# Designing a minibinder against a Saccharothrix oxidoreductase

The target is a TIGR03618 family F420-dependent PPOX class oxidoreductase from Saccharothrix.

Target sequence: MVGIGMVPETHRDLLDVQTAVLATVGEDGRPQVTATWFYYDAVDDRLKLWLLDNRQKTRNMRANPRVTLFILDPRNQFRTLEIRAEARLAPDPDLVLERRIAPKYGIPDFRMFDGEGDTRSAVTLTVVKVNALDLAPPEWEDVAPR

Starting binder: GVPPVTLAAAVGVAVYKIYGLYVAKEKQGRKPTPEELEREIEKALASMDIIMKNGASVVPPDIFDDEELQRDIADFLRRH

Here is the predicted structure of the unmutated complex.
């Protein structure tokens, strides 16, 4: 099992949050942690990133494909989803992935924000291990202050 | 009222586009042509309009994750 089938049903809604934390490791063994957009692609049952090629996180993934994607429930700090995965990077000159990701974030395309001459790579994450946490079960939510 | 983070994102994108163009061309030994600059300004203004209308959440976070470009822009501004 290598797709999102490893993510429990109780946490699949977290794949819809806007921003995840991506941990990568470079050639020097030093971890880098950054915010990233991400997308669940039903076509191949994989998580995808659409990243600028000239970023340290992207260079890290080319050197070491082992990554962690971490999602914190914005409404519950004790509800988290840690996805340990292996990254594969590929060009996408027809912008197939961009057209699938852009609607999630409400933009027409990424090139309106990218710099002149910037390129992006499609990053496909194959899930290796999932750790899903929920210390605040639903009955606790009913008594929480608003 | 425009939220401060929305204004910061819009200005940040514009700064990266405009000064990024100058930095990139300086590495090629030249300044941008008037046509290159006009095109980039039009893109920057369009980007700012989208951000101001929709909020900072429409900007991909990796736009600003470029330590080398930040340093190159700062160095450029000190020289000019």
């Amino acid at each position: 099992m290598v797709g999102i089938g490893m993510v429990p049903e109780t946490h699949r809604d977290l794949l819809d949050v806007q921003t995840a934390v991506l941990a990568t490791v470079g050639e020097d063994g030093r971890p880098q942690v950054t915010a990233t957009w991400f997308y669940y692609d039903a076509v191949d049952d994989r998580l995808k990133l659409w990243l600028l090629d000239n970023r340290q996180k992207t260079r890290n993934m080319r050197a070491n494909p082992r990554v962690t994607l971490f999602i914190l429930d914005p409404r519950n700090q004790f509800r988290t989803l840690e996805i340990r995965a292996e990254a594969r990077l590929a060009p996408d000159p027809d912008l197939v992935l961009e057209r699938r990701i852009a609607p999630k974030y409400g933009i027409p395309d990424f090139r309106m924000f990218d710099g002149e001459g910037d390129t992006r790579s499609a990053v496909t994450l194959t899930v290796v291990k999932v750790n899903a946490l929920d210390l605040a079960p639903p009955e606790w939510e009913d008594v929480a202050p608003r | 009222g425009v939220p401060p983070v929305t204004l910061a994102a819009a200005v940040g994108v514009a700064v990266y586009k405009i000064y990024g163009l100058y930095v990139a061309k300086e590495k090629q030994g030249r300044k941008p042509t008037p046509e290159e600059l006009e095109r980039e300004i039009e893109k920057a203004l369009a980007s700012m309009d989208i951000i101001m209308k929709n909020g900072a959440s429409v900007v991909p976070p990796d736009i600003f994750d470029d330590e080398e470009l930040q340093r190159d822009i700062a160095d450029f501004l000190r020289r000019h």

All structures and binding changes here are computed, not measured.

## Round 1

Would S47→V with V58→R make the binder better or worse at binding?

Neither, by prediction, so the starting design stays. In helix 2, valine packs against target M112 and F113 but cannot keep serine's hydrogen bond to the M112 backbone. In the binder's loop, R58 gives up valine's contact with target I107, touching G106 and bonding to the Y105 backbone instead. The trades may cancel.

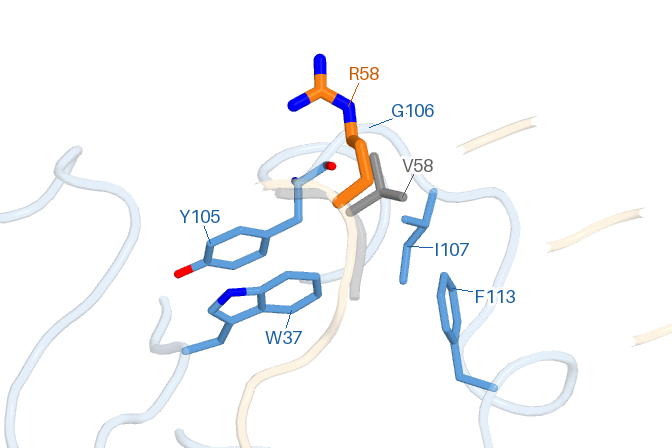
V58→R near target Y105, G106 and I107, with the old side chain gray, the new one orange and target residues blue. In every panel, a dashed line is a polar contact in that particular model; the text goes by what most predictions agree on, which may be fewer bonds.

## Round 2

How do P60→A and P61→V rate as changes to binding?

Most likely very harmful, and both are dropped. In the binder's loop, P60 rests on target W37, F110 and F113, and P61 on A35, T36 and W37. Without them, no reliable bound arrangement emerges. Prolines stiffen a backbone and stack well on aromatic rings, so both shape and packing may suffer.

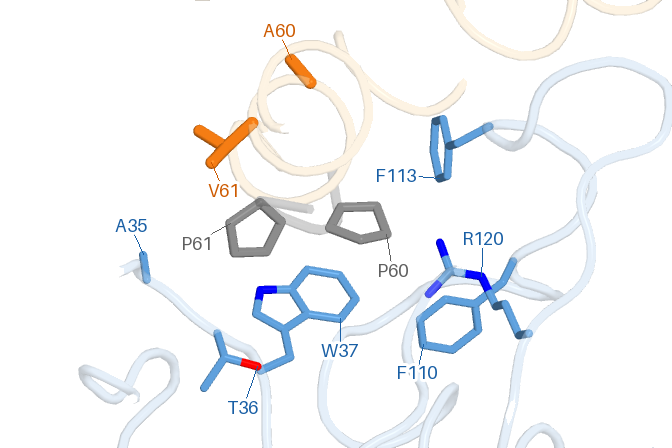
P60→A and P61→V, overlaid on the earlier pose, near target A35, T36, W37, F110 and F113.

## Round 3

What do K17→Q and I50→F do to affinity?

They raise predicted affinity, giving a new best design so far. In helix 1, lysine bonded to the backbone of target M112 and D114; glutamine bonds to that of M112 and F113. In helix 2, isoleucine touched only target M112, whereas the larger phenylalanine also covers I107 and P108. Wider hydrophobic coverage is a plausible benefit, though either substitution could contribute.

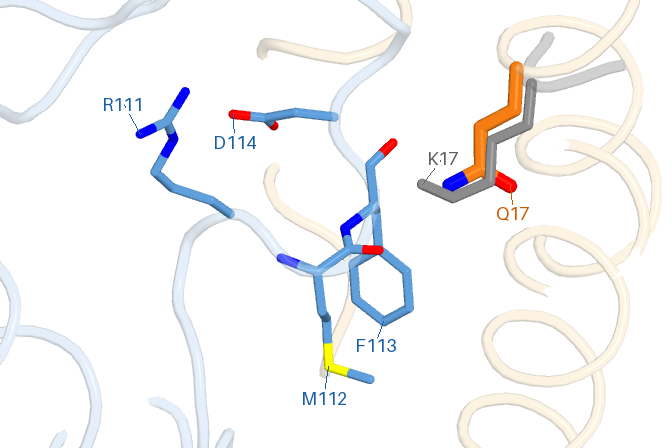
K17→Q beside target M112, F113 and D114.

## Round 4

Would P60→S with D62→E hurt or help the binder's grip?

It is predicted to weaken it, and the pair is set aside. Serine keeps target W37 but loses proline's contact with F110 and F113. Further along the loop, glutamate preserves aspartate's salt bridge to target R120 and its backbone bonds with L52 and R55, and adds packing on L51. The lost aromatic contacts look the likelier cause, although the longer acid may also fit less well.

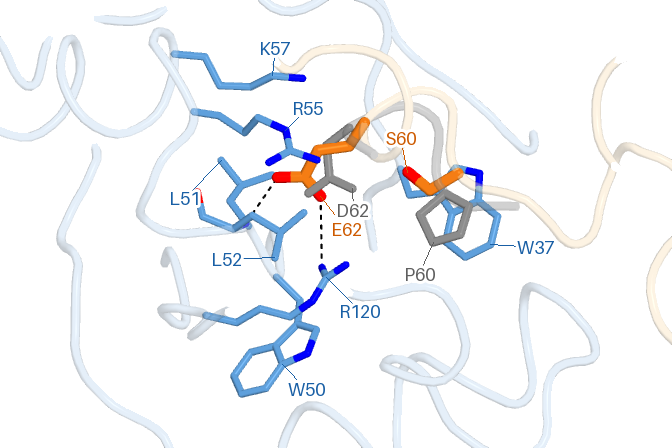
D62→E and P60→S near target W37, L51, L52, R55 and R120.

## Round 5

Does the binder bind better with V13→L and S57→K?

No, about the same in the prediction, so neither is kept. Leucine in helix 1 meets target F113 just as valine did. Loop position 57 bonds to target Q18 through its own backbone, which lysine can do as well as serine.

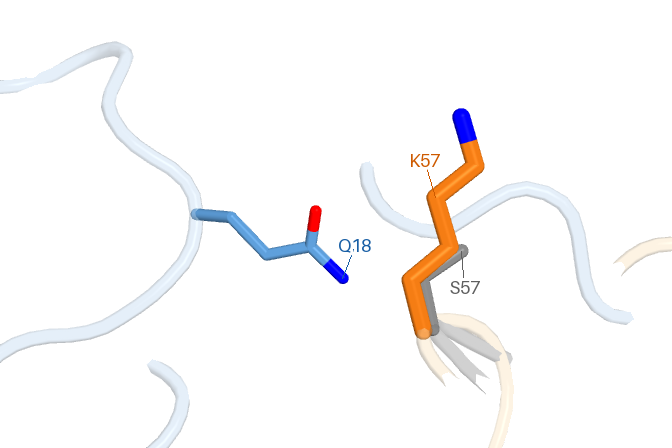
S57→K beside target Q18.

## Round 6

With S47→D and D62→G, would the binder hold the target more tightly or more loosely?

Far more loosely, by prediction: the variant finds no dependable placement and is discarded. Aspartate puts a charge where serine lay against target F113 and bonded to the M112 backbone. Glycine removes the salt bridge to target R120 and makes the loop more flexible. Either could be costly.

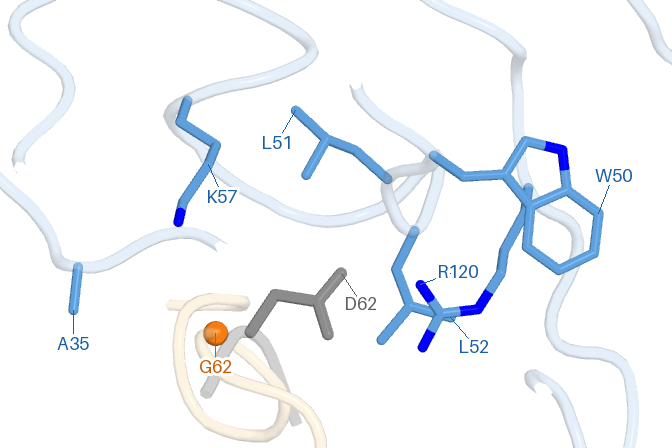
D62→G, overlaid on the earlier pose, near target L52, K57 and R120.

## Round 7

How do E40→K and P60→L rate?

Most likely very harmful, so neither is retained. E40 in helix 2 sits near the like-charged target E116, which should suit lysine, yet no trustworthy complex is predicted. Suspicion falls on leucine, which is hydrophobic but lacks the rigid ring that proline sets against target W37, F110 and F113.

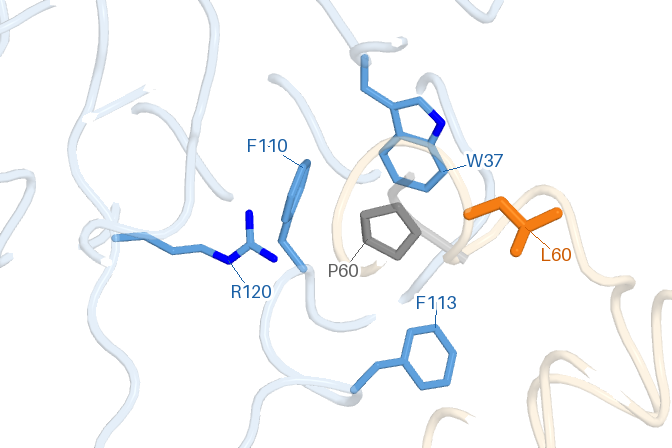
P60→L, overlaid on the earlier pose, near target W37, F110 and F113.

## Round 8

What do V58→A and I63→L do to affinity?

They raise computed affinity, and both join the best design so far. Alanine only grazes target I107 and F113, where valine packed. At loop position 63, leucine keeps isoleucine's backbone bond to target R55 and its contact with F113. Nearby, binder D62 gains a salt bridge to target K57 and loses its bond to the L52 backbone. The loop may settle differently, but the contacts do not clearly explain the gain.

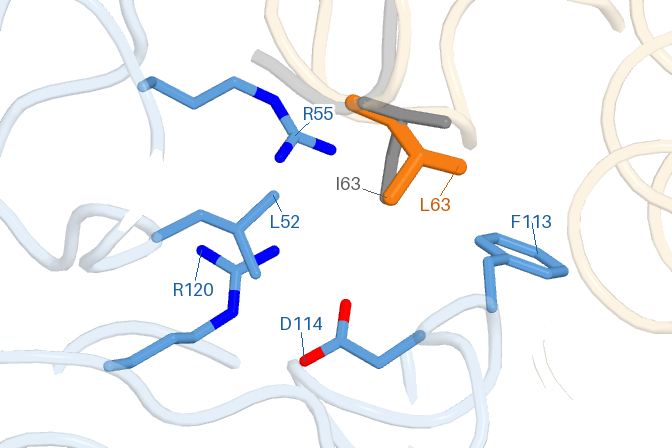
I63→L near target L52, R55 and F113.

## Round 9

Would F50→H with L63→I hurt or help the grip?

It is expected to weaken it greatly, so F50 and L63 stay. Histidine still touches target I107 and M112 but loses P108. Isoleucine makes the same contacts as leucine and was tolerated in earlier designs. That suggests, without isolating it, that a polar ring is unwelcome on this hydrophobic patch.

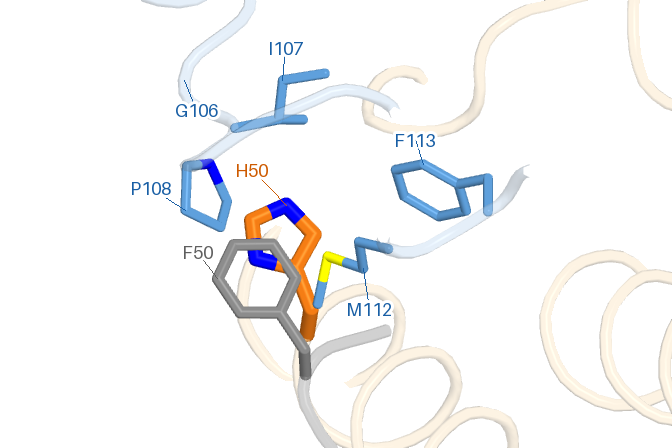
F50→H against target I107, P108 and M112.

## Round 10

Does the binder bind better with G20→Q and E68→W?

Yes, by prediction, and this variant becomes the best design so far. Glycine in helix 1 hardly reached target E116; glutamine lies against G115 and hydrogen-bonds to D118. In helix 3, glutamate only brushed target R59, while tryptophan packs on N54. Both turn nearly idle positions into contacts, so the credit cannot be divided.

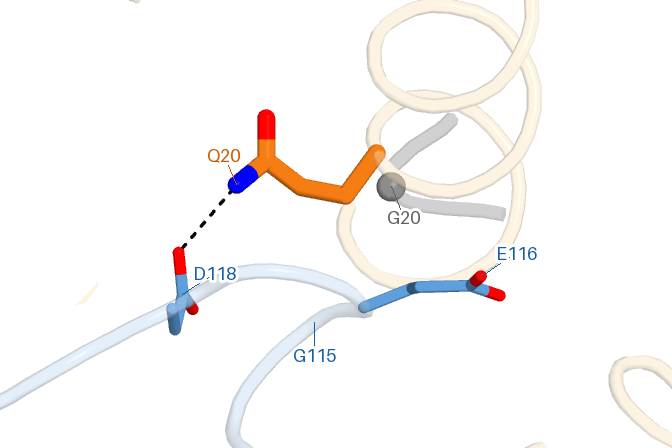
G20→Q near target G115, E116 and D118.

## Round 11

Would F50→L with L63→M yield a stronger binder or a weaker one?

Neither, by prediction, and the pair is not adopted. Leucine holds target P108 and M112 but loses I107. Methionine keeps the contacts with target R55 and F113 and also reaches L52. Both positions seem to accept another hydrophobic side chain, though a gain could be masking a loss.

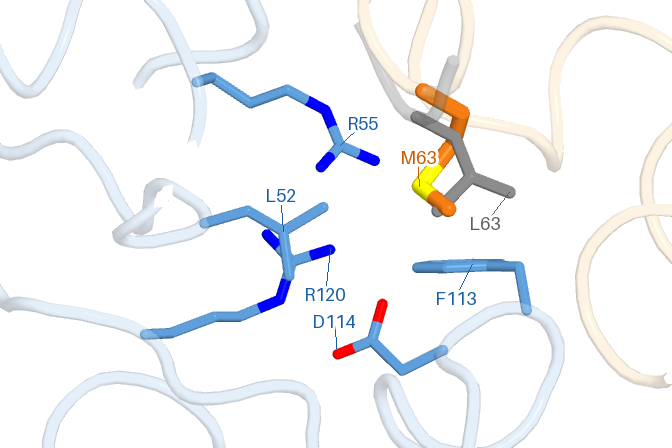
L63→M near target L52, R55 and F113.

## Round 12

How do P61→L and W68→S rate?

Most likely very harmful, and both are rejected. Leucine retains target A35, T36 and W37 and even adds T19, but the neighboring binder D62 loses its salt bridge to target K57. Serine gives up tryptophan's packing on target N54. Since earlier designs managed without W68, a loop disturbed by losing its proline may matter more.

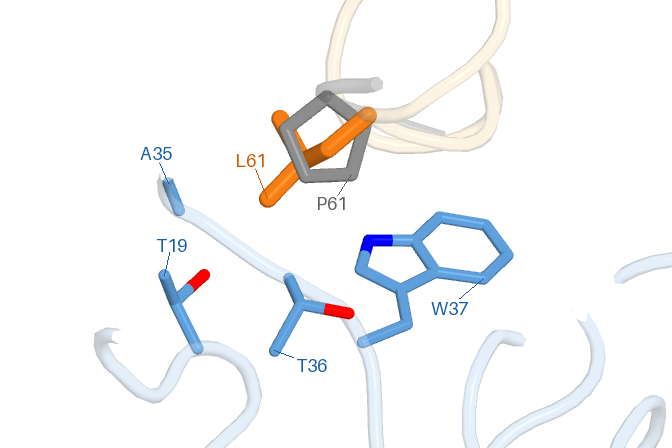
P61→L against target T19, A35, T36 and W37.

## Round 13

What do Q17→L and I51→V do to affinity?

They leave predicted affinity about unchanged, and neither is carried forward. Leucine cannot make glutamine's hydrogen bonds to the target M112 and F113 backbone, but it still packs on F113, as does the smaller valine in helix 2. Those bonds appear dispensable here, perhaps because binder K43 gains one to the backbone of target R111.

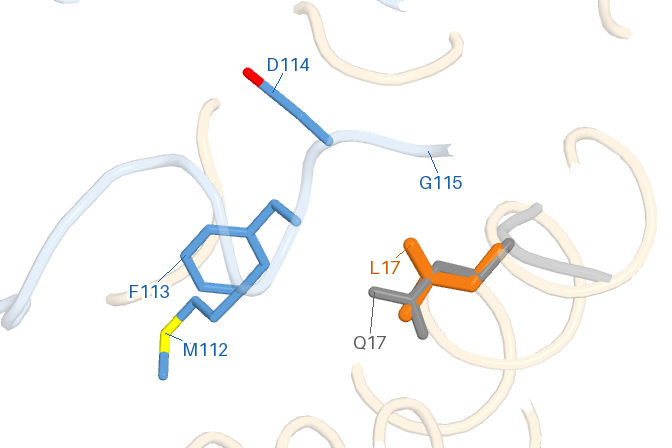
Q17→L beside target M112 and F113.

## Round 14

Would L21→A with D62→S hurt or help the grip?

It would weaken modelled binding, so the pair is left behind. Alanine in helix 1 loses most of leucine's contact with target E116. Serine hydrogen-bonds to target K57 and the A35 backbone but cannot form aspartate's salt bridge to K57. Neutral bonds may be a poor replacement for that charge pair, though the lost packing could also count.

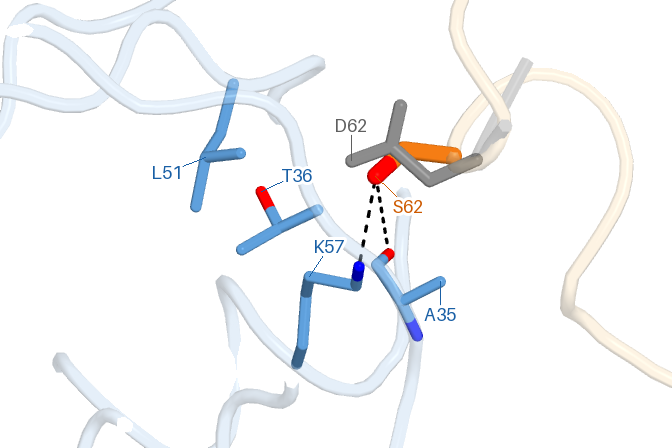
D62→S near target A35 and K57.

## Round 15

Does the binder bind better with V59→Y and L63→W?

No, far worse in the prediction, and neither is kept. Tyrosine in the loop touches target F113, as valine did. Tryptophan loses both leucine's packing on F113 and its backbone bond to target R55. It may be too bulky for the site, although tyrosine adds bulk as well.

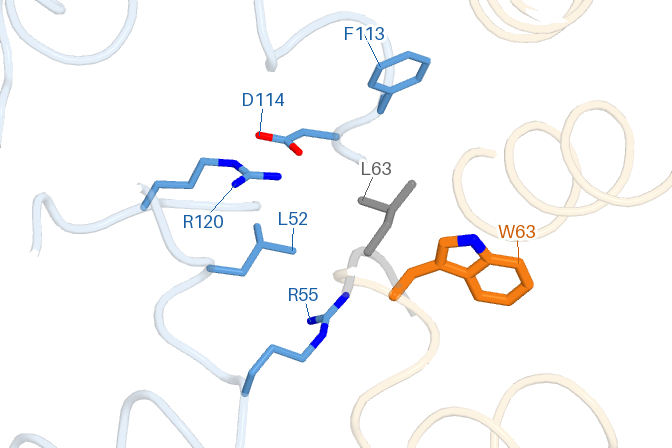
L63→W near target L52, R55 and F113.

## Round 16

Would Q20→K with P60→K leave the binder weaker or stronger against the target?

Weaker, by prediction, so Q20 and P60 remain. K20 turns the hydrogen bond with target D118 into a salt bridge, which looks favorable. K60 keeps target W37 and bonds to the F110 backbone, but it leaves F113 and brings a positive charge close to R120. Binder D62 also loses its bridge to target K57. Repulsion and the missing proline probably outweigh any gain.

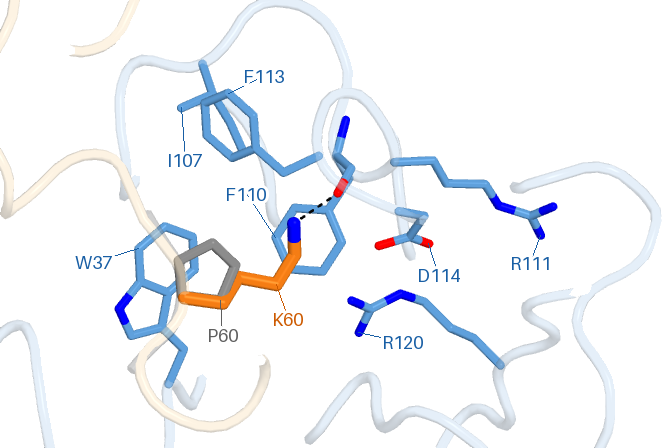
P60→K near target W37, F110, F113 and R120.

## Round 17

How do I51→V and L63→V rate?

Most likely neutral, and the best design so far stands. Both valines draw back from target F113, though V63 keeps the backbone bond to R55. Binder Q17 and K43 pick up bonds to the target backbone at D114 and R111, which may compensate.

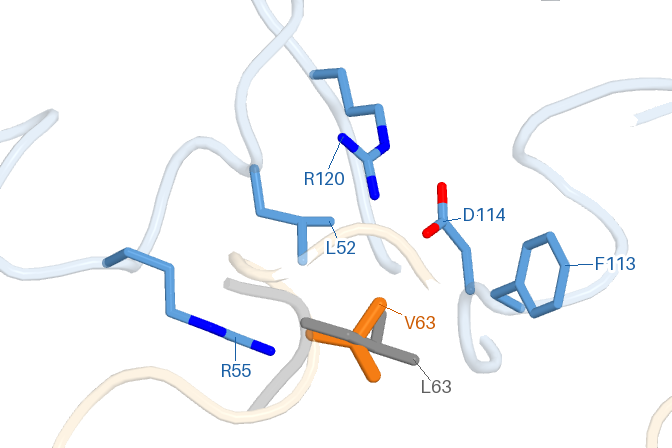
L63→V near target L52, R55 and F113.

## What this target wants from a binder

The best design overall comes from round 10. It carries K17→Q, G20→Q, I50→F, V58→A, I63→L and E68→W, and is predicted to bind far better than the starting design.

Final binder: GVPPVTLAAAVGVAVYQIYQLYVAKEKQGRKPTPEELEREIEKALASMDFIMKNGASAVPPDLFDDEWLQRDIADFLRRH

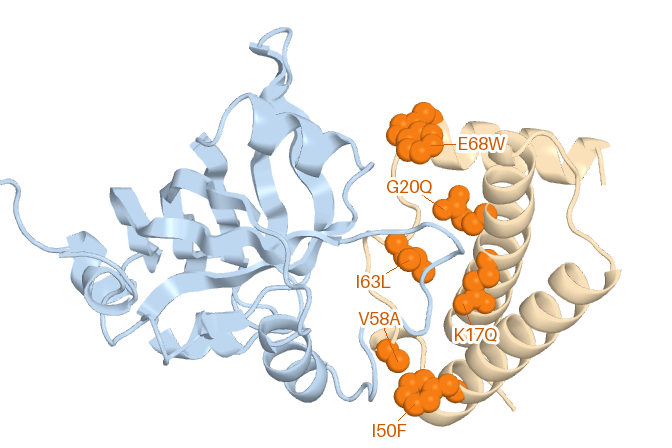
The whole final complex, with the target pale blue, the binder pale orange and the side chains that differ from the start as orange spheres.

The predictions favor keeping binder P60, P61 and D62. The prolines cover target A35 to W37 and F113, while the aspartate pairs with a positive residue, K57 in the final design and R120 earlier. Every variant that changed one of these positions fared worse, although each also carried a second substitution.

They also favor hydrophobic cover for the target's I107, P108, M112 and F113. Phenylalanine or leucine suits binder position 50, and a medium-sized nonpolar side chain such as leucine suits position 63, whose backbone bonds to target R55. Binder V13, I51 and V59 help surround F113, with modest changes tolerated at 13 and 51, and a small alanine serves at 58.

Around this core, the favored design uses binder Q17 and S47 to bond to the target backbone, Q20 to reach target D118 and W68 to rest on target N54, though none is shown to be essential. The choices to avoid, judging from the paired results, are histidine at 50, aspartate at 47, large aromatics at 59 and 63, and a positive charge at 60 beside target R120.